# Notebook: Reworking an Antibody Fv against a RelE/StbE-Family Toxin

## The target and the starting design

The target was a bacterial type II toxin-antitoxin system mRNA interferase toxin of the RelE/StbE family, a group of toxins that cut messenger RNA. The binder was an antibody Fv, with a heavy chain (HC) and a light chain (LC). Every structure and every outcome below was computed; nothing was measured at the bench.

Target sequence: MSLRWTRTALADLDAIFAAIAQDRPRAAERVIMALLSLGGGLLRHPRQGRPGRLHQTRELAAPRLPYVIVYALSPSLIDVETDVTILRVVHGAMRWPPEVPPQ

Starting design: VH: EVQLVESGPALVKPTQTLTLTCSFSGFSLSDSYVIVSWIRQPPGKALEWLALIFTDDAEDYITYSSSLKTRLTISKDTSKSQVVLTMTNMDPVDTATYYCARDDLSDDSTNEDFDLWGRGTLVTVSS VL: QPVLTQPPSASGTPGQRVTISCSGSSSNSGYYGVSWYQQVPGTAPKLLIYGNNKRPSGVPDRFSGSKSATSASLAISGLQSEDEADYYCAARYLIGEIYYVFGGGTKLTVL

Co-folded model of the target and the binder:
Amino acid sequence: MSLRWTRTALADLDAIFAAIAQDRPRAAERVIMALLSLGGGLLRHPRQGRPGRLHQTRELAAPRLPYVIVYALSPSLIDVETDVTILRVVHGAMRWPPEVPPQ
Amino acid sequence: EVQLVESGPALVKPTQTLTLTCSFSGFSLSDSYVIVSWIRQPPGKALEWLALIFTDDAEDYITYSSSLKTRLTISKDTSKSQVVLTMTNMDPVDTATYYCARDDLSDDSTNEDFDLWGRGTLVTVSS
Amino acid sequence: QPVLTQPPSASGTPGQRVTISCSGSSSNSGYYGVSWYQQVPGTAPKLLIYGNNKRPSGVPDRFSGSKSATSASLAISGLQSEDEADYYCAARYLIGEIYYVFGGGTKLTVL
């Protein structure tokens, strides 16, 4: 089993950091650490998120933060373990899914 | 008075496992947004970052130096105000002074990296 | 993880201005900026500069830092004999995971 952040998900984290850090750089660090830790927890509990609005995705809402981790599960070809791919980190008020699925 | 103190063996034989403890006073890991790192320095050589731990009540966030990650384990014991580093398969090239250091995220008015260091502990790896 | 490169040595005479460079790969952006540490032999490192150009309380204003797109620099003006030490740059990276990188260090000699 594995956990991977897509390039787009990493860009989402960067944008979240930049928006907060303009005024509160230490708060921006704490938010990014919380989101990284939450995403890492999907290795232990891959199905903890709800079925996602986008087909074949799941969504994990961050406690106490206005963010949602959008991710996909895929079976491993070698064993019965599950691979986790984090696709996006979106603000809870953001229109989701967009017209074209994220890459 | 806020302090970090490293402790561990001064001498380790090749292939043995090193365990180092960083003990804190003057603050609590459970009440602070604090990153604790381990950094080493071989005699006459450069500082090398090894590992960090950051925690809240639910989950620890941990990263390791990419070149050493298969040999390192970092953990905390909040009740003892300690962070512990374990390094496996020690070799004479691992002879160094080992430091723990703090980066405090609790106050938005500061943006200092390692503002507090322990005094370091020398570990010699020799037959 | 990227590499931060510093000259292995630098020198100056009392009263002069000395600069020490710190350069990284093109992917080495450092979101929290570059920090600089002074290490007197036999002691732990001490923070001199954080966030590229900010000084902690108690650090004299003759120490200054700057950063361009490709490198960072520590400047020491009014050089004094007690400035003879090793100097390290460092950066913290955030994208994907959080980690630190130290430069190779610069031994400053005061002639």

Residues are numbered sequentially along each chain as shown, not by an antibody numbering scheme.

The starting design sat mainly across the target's helices. That surface mixes oily residues (Leu10, Phe17, Met33, Leu36) with charged ones, many of them arginines. On the heavy chain, HC Ile35 and HC Phe54 rested against the target's Met33, and HC Tyr61 covered Leu36 and Ser37. Acidic side chains faced the arginines: HC Glu59 paired with Arg44, HC Asp103 with Arg26, and HC Asp108 with Arg30. On the light chain, LC Tyr31, LC Tyr32 and LC Leu94 gathered around Phe17, LC Ile98 met Met33 and Leu36, and LC Arg92 paired with Glu29.

Each round altered the current template, the best design so far. A changed design became the new template only if it was predicted to be better.

## Round 1: LC leucine in place of Gly33

The change put leucine in place of Gly33 in CDR-L1 of the light chain. Glycine has no side chain, and this one made no steady contact with the target.

By the model, the changed design was more likely to bind, and it became the template. LC Leu33 now lay against the target's Glu29, and LC Leu94 reached the same residue. The salt bridge between HC Asp103 and Arg26 dropped out of the model, so the gain was not free. A likely reason is that leucine supplied contact surface where glycine had none.

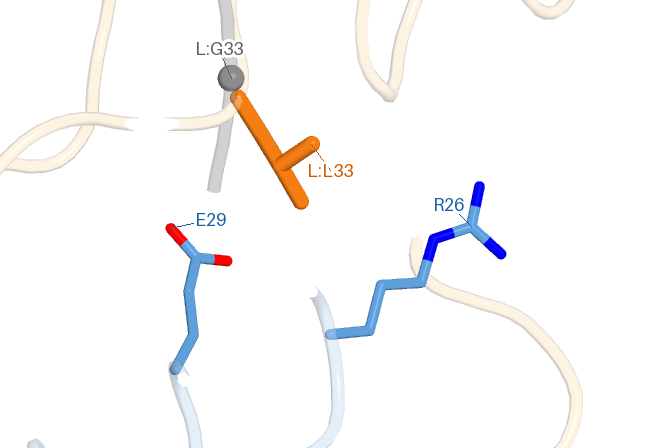
Leucine in place of LC Gly33, with the old side chain in gray, the new one in orange and the target's Arg26 and Glu29 in blue; the old binder is laid onto the new pose. In every panel, a dashed line is a polar contact in that particular model; only those that persist from model to model count as bonds in the text.

## Round 2: HC tyrosine in place of Phe54, HC threonine in place of Tyr61, LC leucine in place of Tyr50

Three changes were made together. In CDR-H2, HC Phe54 rested on the target's Met33 and HC Tyr61 on Ser37. LC Tyr50, a framework residue, only grazed Arg26.

Predicted affinity was lower, and the template stayed as it was. HC Tyr54 kept its place on Met33, and LC Leu50 grazed Arg26 much as the tyrosine had. HC Thr61, however, hardly reached Ser37. The loss of a large aromatic side chain there may have contributed, though the three changes were never separated.

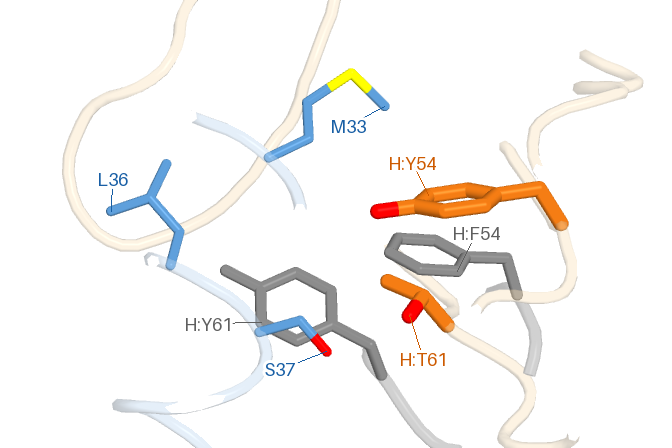
Tyrosine in place of HC Phe54 and threonine in place of HC Tyr61, shown with the target's Met33, Leu36 and Ser37.

## Round 3: HC asparagine in place of Asp56

This single change was also in CDR-H2. HC Asp56 formed a hydrogen bond with the target's Ser37, and no basic target residue was among its contacts.

The model rated the asparagine version more likely to bind, so it was carried forward. HC Asn56 lay against Ala34 instead of bonding to Ser37. Around it, LC Tyr31 gained contact with Phe17, while LC Leu33 lost its hold on Glu29. Asparagine is close to aspartate in size but uncharged, so the benefit may have come from removing a negative charge that had no partner.

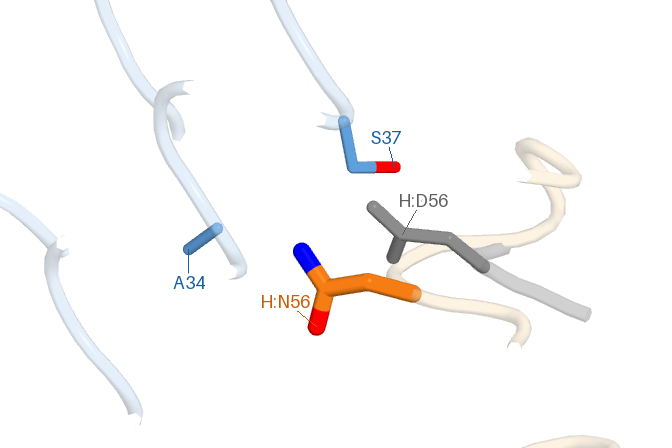
Asparagine in place of HC Asp56, shown with the target's Ala34 and Ser37.

## Round 4: HC glycine in place of Asp113

HC Asp113 sat in CDR-H3 but had no steady contact with the target. Glycine removed its side chain and its charge.

Predicted affinity barely moved, and the template was kept. HC Gly113 touched nothing on the target either, which fits a position that takes little direct part in the interface.

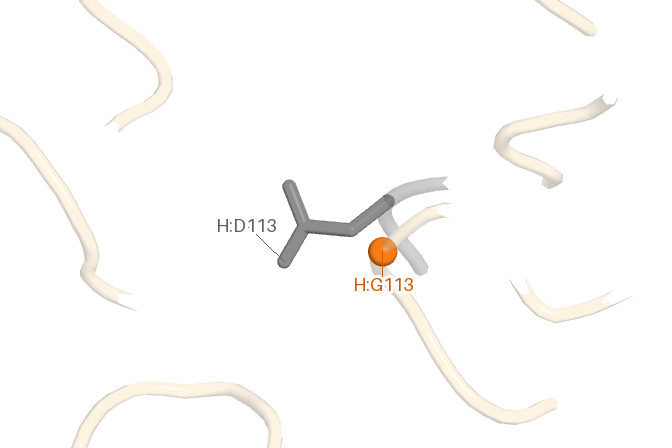
Glycine in place of HC Asp113, with no target residue close enough to be drawn.

## Round 5: HC glutamate in place of Thr110, LC arginine in place of Tyr31, LC isoleucine in place of Gly96

Three changes came together again. HC Thr110, in CDR-H3, made hydrogen bonds to the target's Arg26 through both its backbone and its side chain. LC Tyr31, in CDR-L1, lay on Phe17. LC Gly96, in CDR-L3, came only marginally close to Trp5, Leu10, Leu13 and Leu36.

The combination was expected to help binding, and all three changes entered the template. LC Arg31 formed a salt bridge with Asp14, bonded through its side chain to the backbone of Leu10, and still covered Phe17 along with Leu13. LC Ile96 settled against Trp5 and Leu10. HC Glu110 had no steady contact, so the threonine's bonds were lost. The new light-chain contacts, one charged and one oily, are the likelier source of the gain, but no round tested them apart.

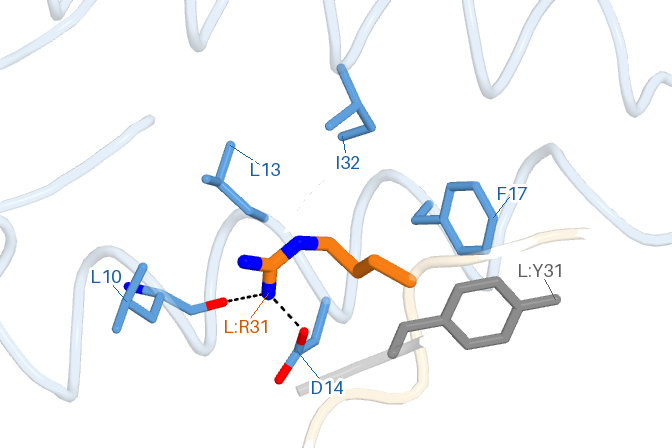
Arginine in place of LC Tyr31, shown with the target's Leu10, Leu13, Asp14, Phe17 and Ile32.

## Round 6: HC glutamate in place of Asp57

In the new template, HC Asp57 of CDR-H2 lay against the target's Pro63 and formed a salt bridge with Arg64. Glutamate kept the negative charge on a slightly longer side chain.

The model saw no real difference, and the aspartate stayed. HC Glu57 kept both the salt bridge and the contact with Pro63. The shared charge probably explains why the two were interchangeable.

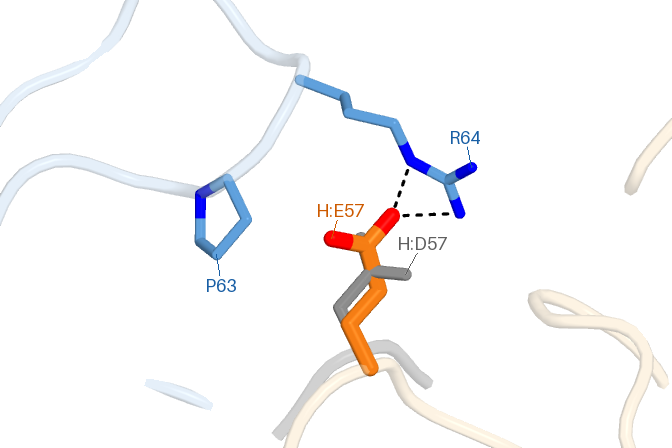
Glutamate in place of HC Asp57, shown with the target's Pro63 and Arg64.

## Round 7: HC glycine in place of Ser32, HC valine in place of Ile35, LC arginine in place of Leu33

HC Ser32 and HC Ile35 both belong to CDR-H1; the serine hydrogen-bonded to the target's Arg64, and the isoleucine lay on Met33. LC Leu33 by now covered Phe17, Pro25 and Glu29.

This set was predicted to be much less likely to bind, and the template was retained. The whole binder shifted on the target. HC Val35 still met Met33, but HC Gly32 lost the bond to Arg64. LC Arg33 gained a salt bridge with Glu29 and gave up its contact with Phe17 and Pro25. Exchanging an oily side chain for a charged one may have cost more than the salt bridge returned, although any of the three could share the blame.

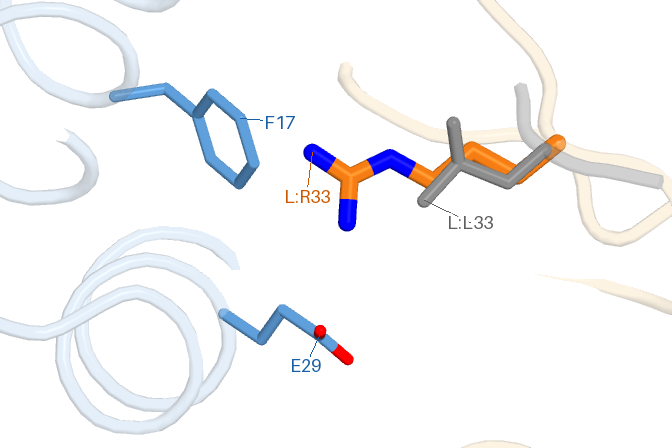
Arginine in place of LC Leu33, shown with the target's Phe17 and Glu29; the old binder is laid onto the new pose.

## Round 8: HC methionine in place of Leu105

HC Leu105, in CDR-H3, lay across the target's Arg26, Glu29 and Arg30, and its backbone hydrogen-bonded to Arg30.

The change left predicted affinity about level, and leucine was kept. HC Met105 covered the same three residues and added Met33, but the backbone bond disappeared. Both side chains are oily and similar in size, which probably accounts for the even result.

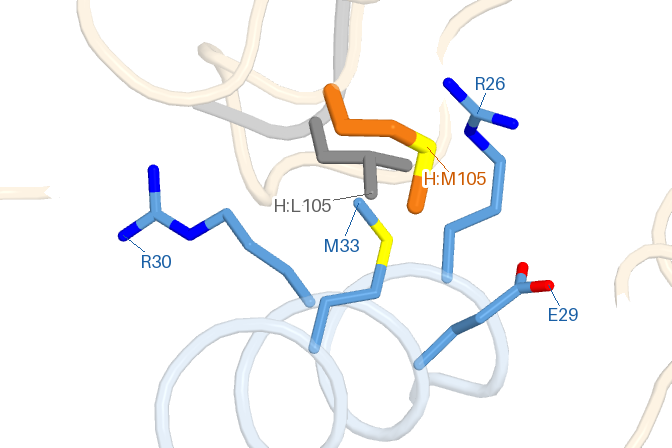
Methionine in place of HC Leu105, shown with the target's Arg26, Glu29, Arg30 and Met33.

## Round 9: HC phenylalanine in place of Tyr61, LC glutamine in place of Tyr50, LC tryptophan in place of Leu94

HC Tyr61 rested on the target's Ser37, LC Tyr50 on Pro25 and Arg26, and LC Leu94, in CDR-L3, on Glu29, Ile32 and Met33.

Together these changes were expected to hurt binding badly, and none was kept. HC Phe61 held Ser37 and also reached Leu36, while LC Gln50 hydrogen-bonded to Arg26. LC Trp94 turned to Leu13, Asp14 and Phe17, keeping Ile32 but leaving Glu29 and Met33. LC Arg31 lost its bond to the backbone of Leu10. Tryptophan's bulk may have disturbed its neighbors, but the round did not isolate it.

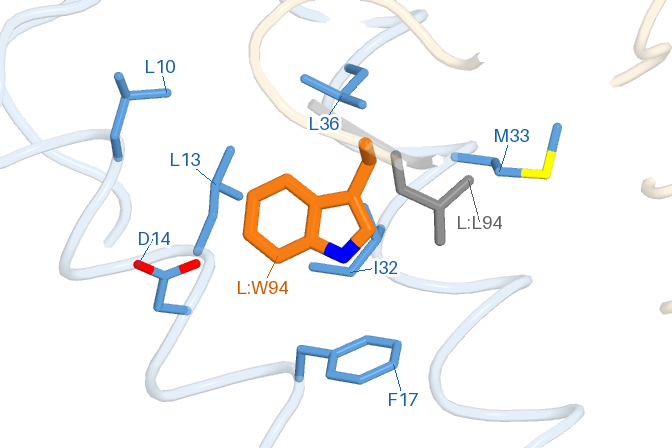
Tryptophan in place of LC Leu94, shown with the target's Leu10, Leu13, Asp14, Phe17, Ile32, Met33 and Leu36.

## Round 10: LC valine in place of Ile98

LC Ile98, in CDR-L3, touched the target's Met33 and Leu36. Valine is the same kind of side chain, one carbon shorter.

The two versions came out about equal by the model, and isoleucine remained. LC Val98 kept Met33 and lost Leu36. Contact with Met33 may be the more important part of this residue's role.

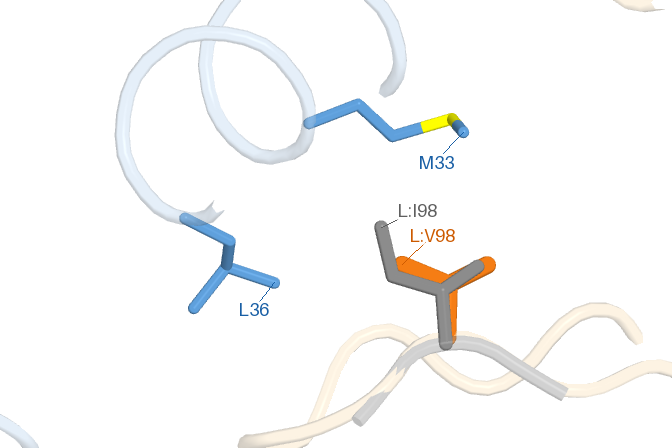
Valine in place of LC Ile98, shown with the target's Met33 and Leu36.

## Round 11: HC glutamine in place of Leu105, LC tryptophan in place of Leu33, LC methionine in place of Ile96

HC Leu105 again covered Arg26, Glu29 and Arg30 of the target, with its backbone bonded to Arg30. LC Leu33 touched Phe17, Pro25 and Glu29, and LC Ile96 touched Trp5 and Leu10.

Predicted affinity was nearly the same, and the template did not change. The binder shifted on the target. HC Gln105 kept its backbone bond and moved onto Met33, LC Trp33 held Phe17 and Glu29, and LC Met96 held Leu10. The light-chain replacements were still oily, which may have helped preserve the result, though opposing effects could also have canceled out.

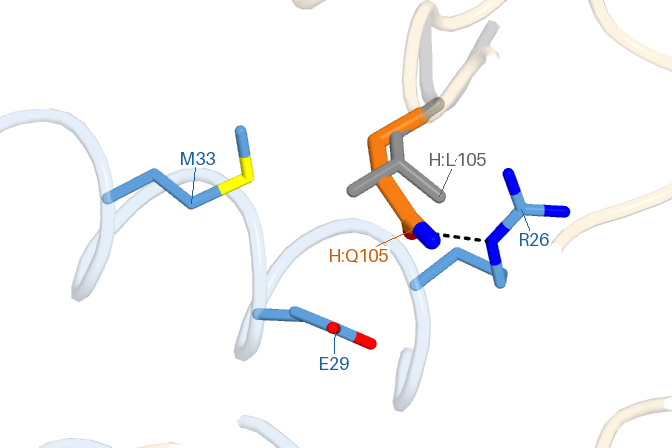
Glutamine in place of HC Leu105, shown with the target's Arg26, Glu29 and Met33; the old binder is laid onto the new pose.

## Round 12: LC tryptophan in place of Gly30

LC Gly30, in CDR-L1, only brushed the target's Phe17. This single change put the largest natural side chain where there had been none.

The model judged the result far less likely to bind, and glycine stayed. LC Trp30 did lie on Phe17, aromatic against aromatic. Elsewhere, HC Asp103 lost its salt bridge with Arg26, HC Ser32 its bond to Arg64, and HC Asp57 its contact with Pro63. The added bulk probably cost more across the interface than it gained locally.

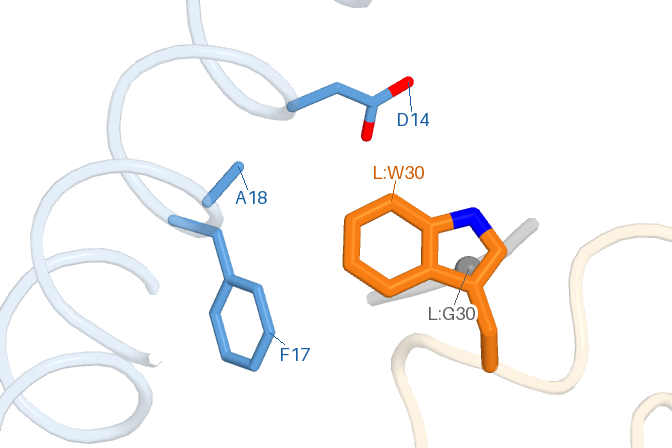
Tryptophan in place of LC Gly30, shown with the target's Asp14, Phe17 and Ala18.

## Round 13: HC leucine in place of Ile35, LC methionine in place of Ile95, LC leucine in place of Ile98

HC Ile35 rested on the target's Met33, LC Ile98 on Met33 and Leu36, and LC Ile95 came only marginally close to Leu36.

Predicted affinity was much lower, and all three isoleucines were kept. HC Leu35 scarcely met Met33, LC Leu98 kept Met33 but not Leu36, and LC Met95 was as marginal as before. Leucine branches at a different point from isoleucine, so a poorer fit around Met33 is plausible. Which change mattered most remained open.

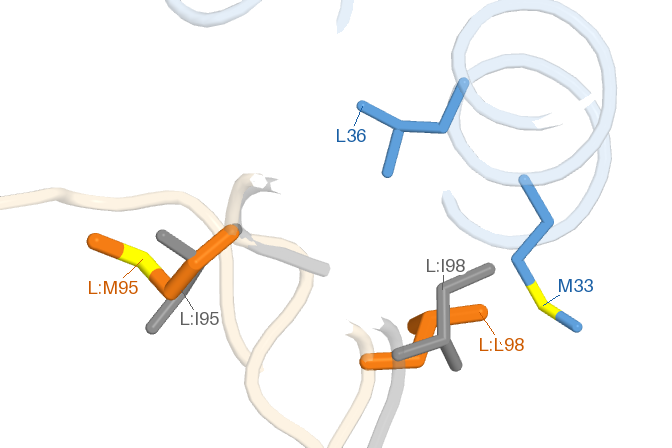
Leucine in place of LC Ile98 and methionine in place of LC Ile95, shown with the target's Met33 and Leu36.

## Round 14: LC valine in place of Lys54

LC Lys54, in CDR-L2, lay against the target's Pro25. Valine shortened the side chain and removed its positive charge.

No meaningful change in binding was predicted, and lysine stayed. LC Val54 only just reached Pro25, and the bond from HC Ser32 to Arg64 also went missing. The contacts alone would have suggested some loss; the lysine's contact was apparently expendable.

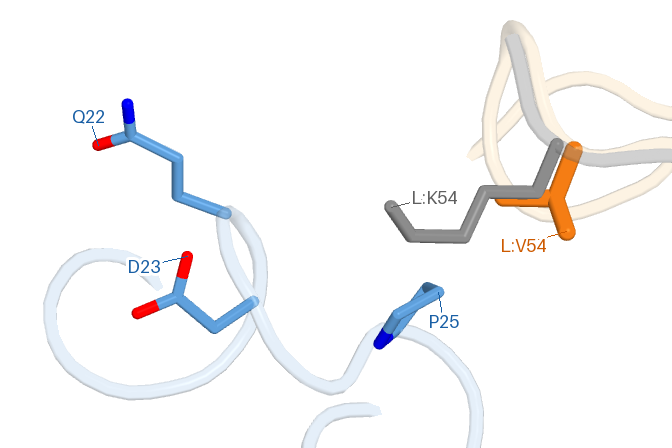
Valine in place of LC Lys54, shown with the target's Gln22, Asp23 and Pro25.

## The design after all rounds

The best design was the template set in Round 5. It carried HC Asn56, HC Glu110, LC Arg31, LC Leu33 and LC Ile96, and was predicted to be far more likely to bind than the starting design.

Final design: VH: EVQLVESGPALVKPTQTLTLTCSFSGFSLSDSYVIVSWIRQPPGKALEWLALIFTNDAEDYITYSSSLKTRLTISKDTSKSQVVLTMTNMDPVDTATYYCARDDLSDDSENEDFDLWGRGTLVTVSS VL: QPVLTQPPSASGTPGQRVTISCSGSSSNSGRYLVSWYQQVPGTAPKLLIYGNNKRPSGVPDRFSGSKSATSASLAISGLQSEDEADYYCAARYLIIEIYYVFGGGTKLTVL

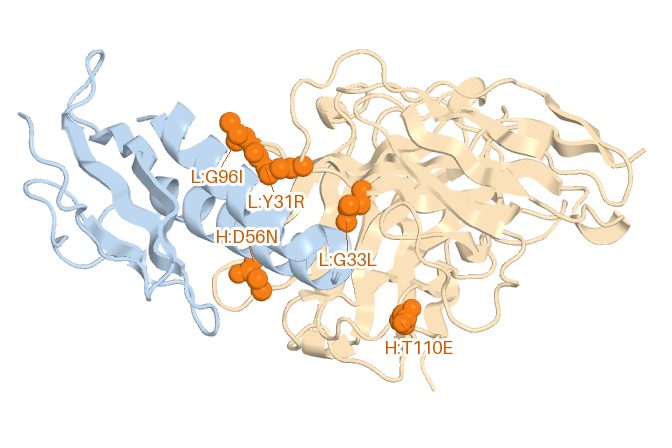
The whole final complex, with the target in pale blue, the binder in pale orange and the side chains that differ from the start as orange spheres.

## What this target wants from a binder

The predictions favored an oily center around the target's Met33. HC Ile35, HC Phe54, LC Leu94 and LC Ile98 all met there. Valine served as well at LC 98, but the replacements at HC 35 and LC 94 appeared only in combinations that fared much worse, so keeping the originals is the cautious choice.

Around that center, the target's arginines suited acidic partners: HC Asp57 for Arg64, HC Glu59 for Arg44, HC Asp103 for Arg26 and HC Asp108 for Arg24. Only HC 57 was tested, and either acid worked there. Acid was not favored everywhere, since neutral asparagine was better than aspartate at HC 56.

On the light chain, position 33 favored an oily side chain: leucine improved on glycine, and tryptophan was tolerated in company, while arginine appeared in a much weaker combination. Arginine at LC 31, facing Asp14, and isoleucine at LC 96, near Trp5 and Leu10, look useful, but they arrived together with HC Glu110.

The clearest thing to avoid is tryptophan at LC 30, which was harmful on its own. HC 113, HC 105 and LC 54 tolerated the single changes tried. The bond from HC Ser32 to Arg64 disappeared in poor and neutral rounds alike, so its loss alone is a weak warning sign.